# A nanobody against adenine phosphoribosyltransferase

The starting design was a 114-residue nanobody that lay across several loops and a short helical stretch of adenine phosphoribosyltransferase from Anaeromyxobacter dehalogenans.

Target sequence: MMDAVRARIRDVPDFPKKGIVFKDITPVLSDPHTFREVIDAFVERWKGERVDKVIGIESRGFIFAAPIAYALGAGFTIVRKPGKLPWETIREVYALEYGEGALELHIDAIGPGDRVLVVDDVLATGGTAGAAGRLVVRQGAELLGYAFLAELSFLNGARQLGHAKVHSLLTF

Starting nanobody: QVQLVETGGGLVQPGGSLRLSCTASGFTISKRNMTWYRQAPGKQRELVAVIAGLDGSTNYTDSVRGRFTISRDNTKNMVYLQMNSLKPEDTAVYYCNVYGGDSWGQGTQVTVSS

Computed backbone of the complex, before any changes:
Amino acid sequence: MMDAVRARIRDVPDFPKKGIVFKDITPVLSDPHTFREVIDAFVERWKGERVDKVIGIESRGFIFAAPIAYALGAGFTIVRKPGKLPWETIREVYALEYGEGALELHIDAIGPGDRVLVVDDVLATGGTAGAAGRLVVRQGAELLGYAFLAELSFLNGARQLGHAKVHSLLTF
Amino acid sequence: QVQLVETGGGLVQPGGSLRLSCTASGFTISKRNMTWYRQAPGKQRELVAVIAGLDGSTNYTDSVRGRFTISRDNTKNMVYLQMNSLKPEDTAVYYCNVYGGDSWGQGTQVTVSS
Repeated sequence: MMDAVRARIRDVPDFPKKGIVFKDITPVLSDPHTFREVIDAFVERWKGERVDKVIGIESRGFIFAAPIAYALGAGFTIVRKPGKLPWETIREVYALEYGEGALELHIDAIGPGDRVLVVDDVLATGGTAGAAGRLVVRQGAELLGYAFLAELSFLNGARQLGHAKVHSLLTF
Repeated sequence: QVQLVETGGGLVQPGGSLRLSCTASGFTISKRNMTWYRQAPGKQRELVAVIAGLDGSTNYTDSVRGRFTISRDNTKNMVYLQMNSLKPEDTAVYYCNVYGGDSWGQGTQVTVSS
């Protein structure tokens, strides 16, 4: 299951910086068969639930969140780094490597009564995904869970996401 | 200015033990996933151990699991690697960092040789 998708994920050592192995998903995206396989797998997992909103995390999470939302009949919305979204936002901070980062969400993007799925391409440390989940809860919505193409299980990032469901198509 | 200073390396016989220390400055290690990497001559730098910032959970590569223990002292801003049952294959320069960080120290040499 997912063998073709796993085979197309390219490991790029020392990118963007020395000591990092970047998981390049572009060969998955550019092939119509593996791209469809990924989206269909996400949709199959979540189609039995009422999903009102799908949040994509900047920027590669957008790639998957949009087609997932479309297929589920849900709204699509996004979280971005500070200063990227226009107009009024709320903000959640999280620890970066040597400092702090944040994610922003429009104040009207989600609200009470919404059932929300958070999507990104890779679960690493869980910092950005955790911040996105906290934004959902702060807006009074129900966090259904998180969906990822790949999980770097060595880092235990899923433990940072609390009790919410975590669905990763591949584990590395 | 971010600095990582690794100490505690040395020459040791197979089966021996060493304890590495890492002093971080210019940032606080609290809430961050701290890591140890190693790099043998002619090889790529590899991640060998991680300790999570929020819950303190640890993980290790299979080649060191059960022999190495990563730990941290947030109040001293330090990370440690206890290395037991050392093997010649553990010979490398050892580096600490935050996972994903790009500021590297000089590392500390560990040599395991008869």

Residues are numbered sequentially along each chain, without an antibody numbering scheme. All structures and binding outcomes here were computed, and none was checked by experiment.

The binder's Val2, Phe27 and CDR3 gathered around target Tyr98, while Arg32 of CDR1 hydrogen-bonded to the neighbouring target backbone. CDR2 ran along the target from Phe154 to Gln160, and CDR3 also reached target Lys17, Thr125 and Leu155. This design served as the first lead, and all mutations were in the binder.

## The middle of CDR3

I'd call the first candidate, G100E, neutral for predicted binding. Binder Gly100 had only grazed target Ile20 and Glu97. Glutamate rested against both but brought its negative charge close to that of Glu97, so added contact and repulsion may have cancelled. The mutation was not kept.

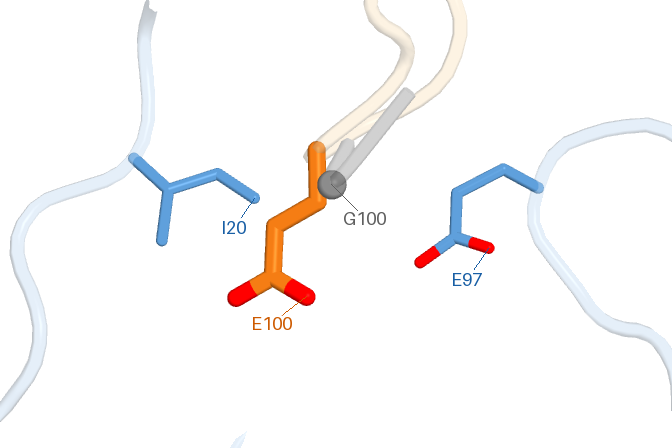
G100E beside target Ile20 and Glu97, with the old side chain in gray, the new one in orange and target residues in blue. These views use one predicted model apiece and draw its polar contacts as dashes; a bond that most other predictions lack is treated as absent in the text.

Y99S sharply weakened predicted binding. The ring of binder Tyr99 had lain against target Thr125 and Leu155, a surface that serine is probably too small to cover. The candidate could not be placed reliably on the target, and tyrosine stayed.

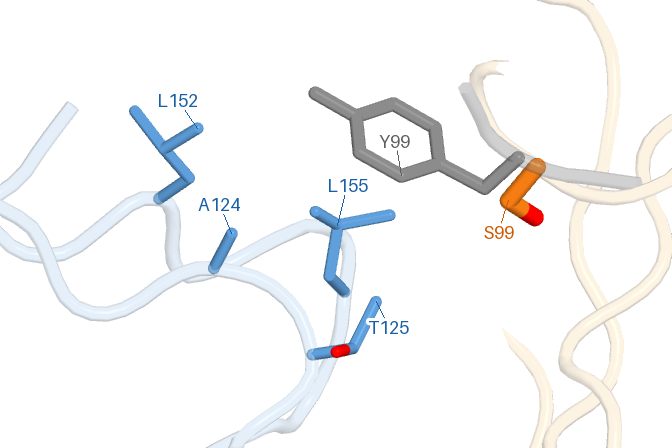
Y99S overlaid on the earlier design's pose, with target Ala124, Thr125, Leu152 and Leu155.

## CDR1 and CDR2 near target Thr125 and Gln160

With L54G, the binder was predicted to bind more readily. Leu54 in CDR2 had leaned on target Gln160, which glycine hardly reached. However, binder Asp55 now hydrogen-bonded to Gln160 through both backbone and side chain, suggesting that a smaller, more flexible neighbour let it settle closer. Although binder Asp102 lost its salt bridge to target Lys17, this candidate became the current lead.

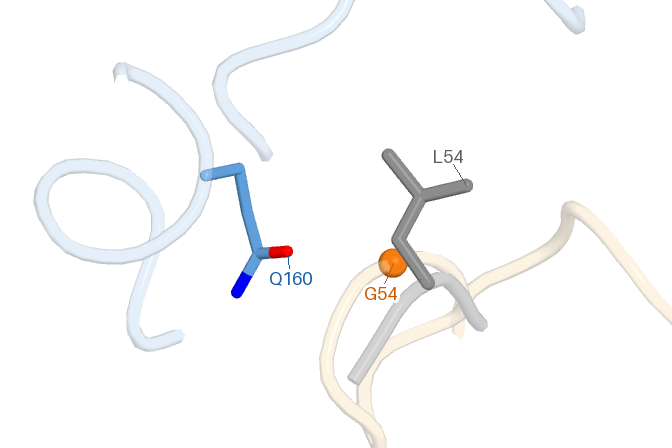
L54G next to target Gln160.

I'd call N33T with A52Q a big winner for predicted binding. In CDR1, Thr33 touched target Thr125 as asparagine had. In CDR2, Ala52 had scarcely reached target Gln160, whereas Gln52 lay against it and hydrogen-bonded to the target backbone at Thr125 and Leu155. The Asp102 salt bridge also returned. Glutamine's long reach and amide tip offer a plausible explanation, but neither mutation was tested alone. Both joined L54G in the current lead.

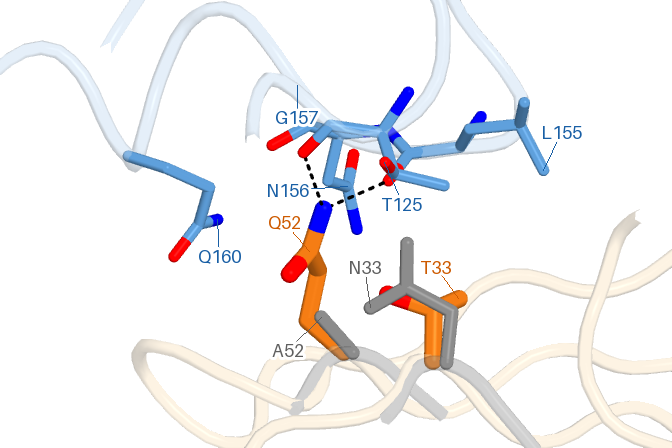
A52Q and N33T with target Thr125, Leu155, Asn156, Gly157 and Gln160.

## Around target Tyr98 and Phe154

V98F greatly weakened predicted binding and was dropped. Binder Val98 had fitted against target Glu97 and Tyr98, but phenylalanine found no lasting contact. Binder Phe27 also left Tyr98, and binder Asn97 and Asp102 lost their hydrogen bonds to it. The ring was probably too bulky for this closely fitted cluster.

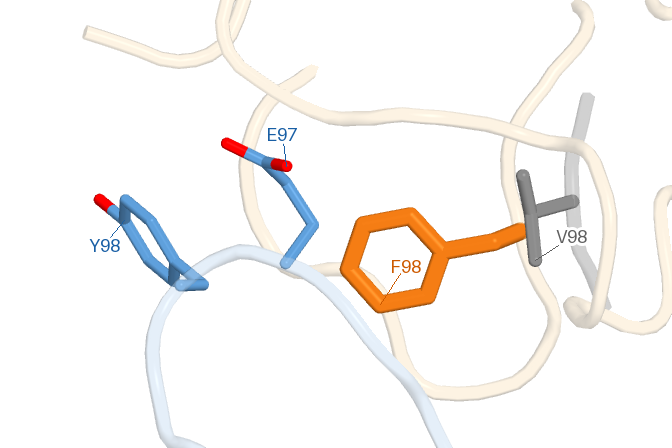
V98F beside target Glu97 and Tyr98.

Carrying N97F and V98M, the binder was expected to bind far less readily. Binder Asn97 had hydrogen-bonded to target Tyr98, while its replacement, which has no polar group, lay against target Ile20. Met98 retained contact with target Glu97 but not Tyr98, and binder Ser103 lost its backbone bond to that tyrosine. Either mutation could have disturbed the cluster, and neither was kept.

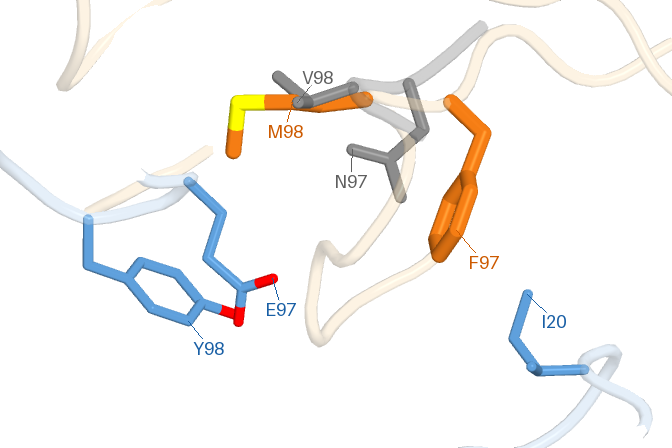
V98M and N97F with target Ile20, Glu97 and Tyr98.

I'd call V50T with D102L a heavy loser for predicted binding. Val50 in CDR2 had offered a nonpolar surface to target Phe154, and Asp102 in CDR3 had formed a salt bridge with target Lys17 and a backbone hydrogen bond to Tyr98. The pair added a hydroxyl at the first site and removed the charge at the second. No dependable pose emerged to show which mattered more, and the current lead stood.

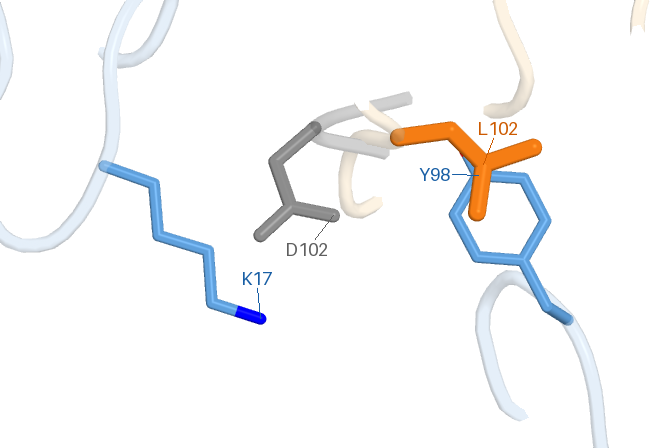
D102L overlaid on the earlier design's pose, with target Lys17 and Tyr98.

## CDR2 along the target's 154–160 stretch

G54Q with S57A weakened predicted binding. Unlike glycine, binder Gln54 pressed against target Gln160, while binder Gln52 lost its contact there and its bonds to the target backbone. Ala57 still touched target Asn156 and Arg159 but lacked the hydroxyl through which serine had bonded to them. Crowding and lost hydrogen bonds may both have contributed, and the pair was set aside.

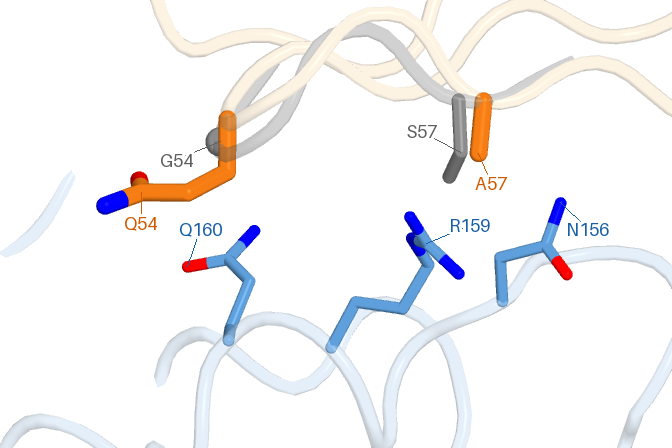
S57A and G54Q with target Asn156, Arg159 and Gln160.

With N59I, the binder was predicted to bind much less readily. Binder Asn59 had both touched target Phe154 and hydrogen-bonded to its backbone. Isoleucine spread across Phe154, Leu155 and Asn156 but could not form that bond, and binder Ser57 lost its hold on target Arg159. Broader nonpolar contact apparently could not replace a well-placed amide, so asparagine remained.

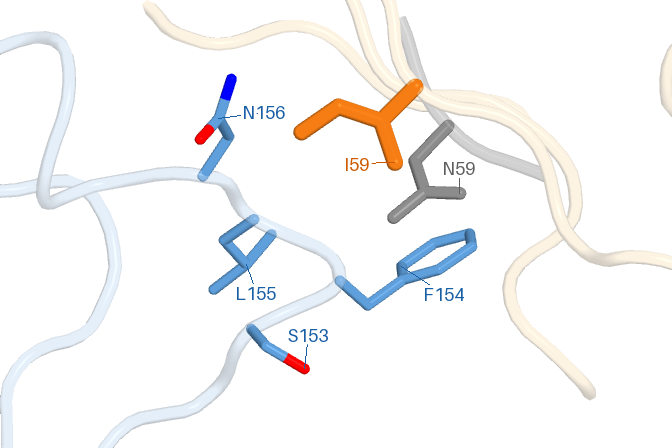
N59I with target Ser153, Phe154, Leu155 and Asn156.

## Small and charged residues in CDR2 and CDR3

I'd call G101R a major loser for predicted binding. Gly101 in CDR3 had brushed target Lys18, Glu97 and Tyr98. Arginine rested against Glu97 without forming a salt bridge, while binder Phe27 left Tyr98 and binder Arg32 lost its bond to the Glu97 backbone. The long side chain may have displaced these partners, and glycine was retained.

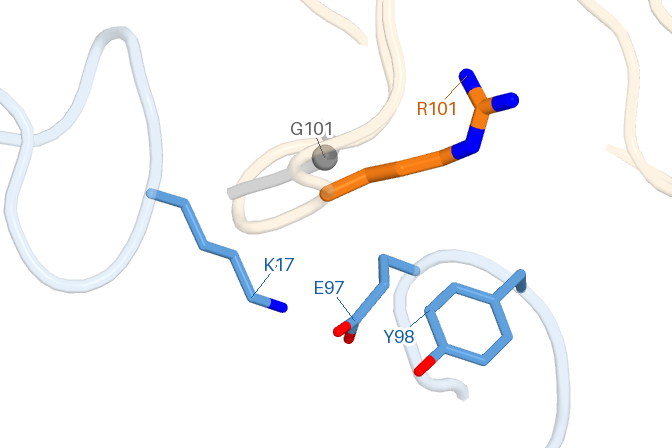
G101R with target Lys17, Glu97 and Tyr98.

S57T weakened predicted binding and was not adopted. Threonine preserved binder Ser57's hydrogen bond to target Arg159, but merely touched Asn156, to which serine had also bonded. Binder Thr58 lost its backbone bond to Asn156 as well. The extra methyl group probably upset the local geometry, so a hydroxyl alone seemed insufficient.

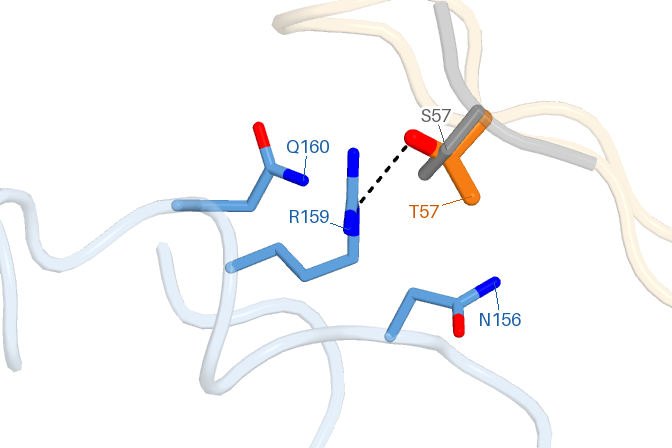
S57T with target Asn156, Arg159 and Gln160.

Given D55P and G100K, the binder was expected to bind far less readily. Binder Asp55 had made a salt bridge to target Arg159 and hydrogen bonds to Gln160. Proline, with neither a charge nor a backbone NH, only skimmed Gln160, and binder Ser57 lost its hydrogen bonds too. Lys100 met target Glu97 more fully than glycine had, but formed no salt bridge. Disruption of CDR2 was a likely cause, though the mutations were not separated. Both were discarded.

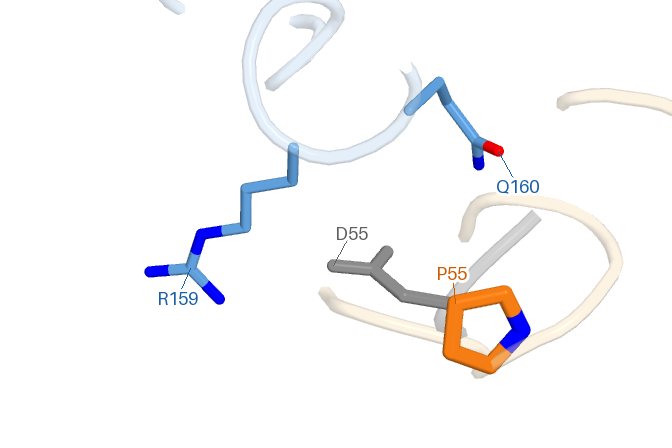
D55P beside target Arg159 and Gln160.

## Side-chain size and polarity in the two loops

I'd call V98Q with Y99Q a severe loser for predicted binding. Binder Val98 had rested on target Glu97 and Tyr98, and binder Tyr99 on Thr125 and Leu155. Flexible, polar glutamines presumably matched these surfaces poorly, but the candidate gave no trustworthy pose to inspect. The current lead was unchanged.

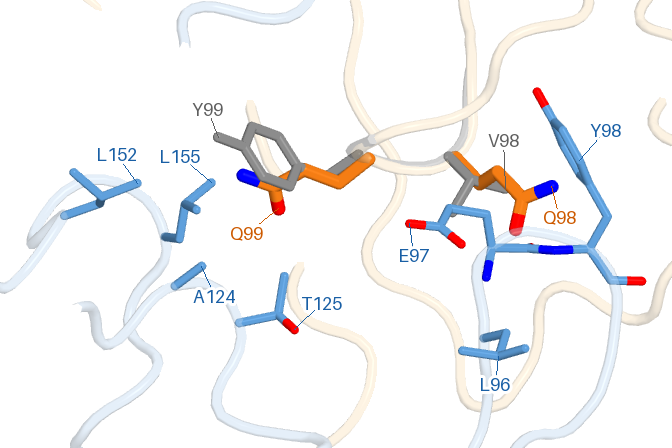
Y99Q and V98Q overlaid on the earlier design's pose, with target Leu96, Glu97, Tyr98, Ala124, Thr125, Leu152 and Leu155.

G54L weakened predicted binding, and glycine stayed. The restored leucine regained the contact with target Gln160 that glycine had largely given up, but binder Asp55 lost its hydrogen bonds to that residue. This mirrored L54G and supported the inference that position 54 served best by leaving room for its neighbours. The Asp102 salt bridge disappeared in both directions, so it did not explain the difference.

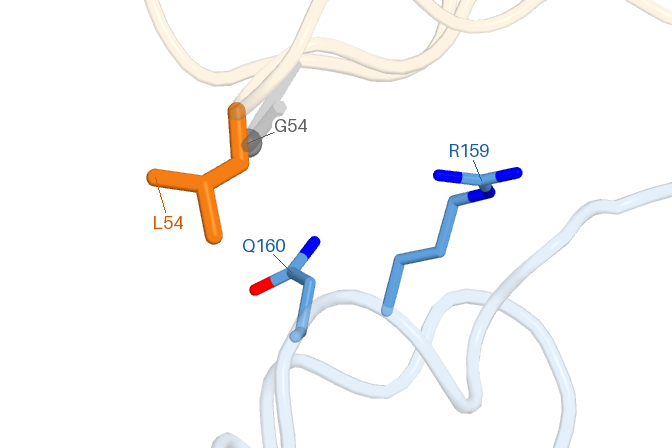
G54L with target Arg159 and Gln160.

With N59D, the binder was predicted to bind much less readily. Aspartate still touched target Phe154 but lost asparagine's hydrogen bond to the backbone, and binder Thr61 slipped away from Phe154. Aspartate has nearly the same shape as asparagine but cannot ordinarily donate a side-chain hydrogen bond. Together with N59I, this suggested that the site needed a donor, and the mutation was not kept.

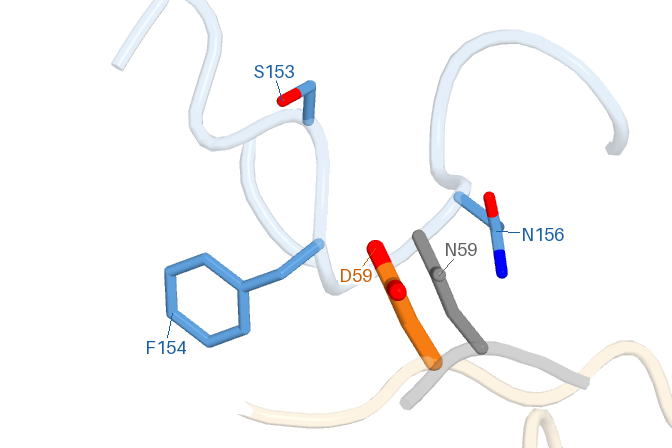
N59D with target Ser153, Phe154 and Asn156.

## What the target favors

The best design overall carried N33T, A52Q and L54G. Its modelled interface was confident, and its predicted binding was far better than that of the starting nanobody.

Final nanobody: QVQLVETGGGLVQPGGSLRLSCTASGFTISKRTMTWYRQAPGKQRELVAVIQGGDGSTNYTDSVRGRFTISRDNTKNMVYLQMNSLKPEDTAVYYCNVYGGDSWGQGTQVTVSS

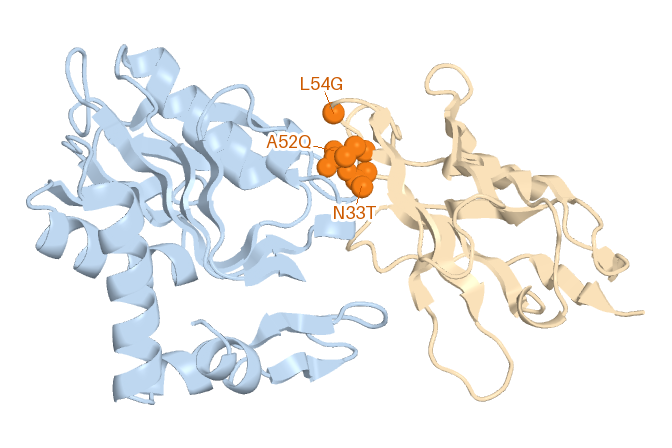
The final complex, with the target in pale blue, the binder in pale orange and side chains that differ from the start as orange spheres.

Around target Tyr98, the predictions favored a close fit built from compact binder Val98, polar Asn97 and small Gly101, with Phe27 alongside and Arg32 bonding to the target backbone. Binder Tyr99 supplied a broad ring for target Thr125 and Leu155. Nonpolar Val50 against target Phe154 and acidic Asp102 against Lys17 also appeared worth preserving, although they were changed only together.

Along the target's 154–160 stretch, the predictions favored precisely placed polar groups: binder Asn59 as a donor to the Phe154 backbone, Ser57 as a small hydroxyl for Asn156 and Arg159, and Asp55 as an acid for Arg159 and Gln160. Gly54 left room for these interactions, and Gln52, introduced with Thr33, linked the target backbone at Thr125 and Leu155.

The predictions argued against bulk at binder positions 54, 98 and 101, branching at 57, a small residue at 99 and loss of the donor at 59. Added contact tended not to help when it cost nearby hydrogen bonds.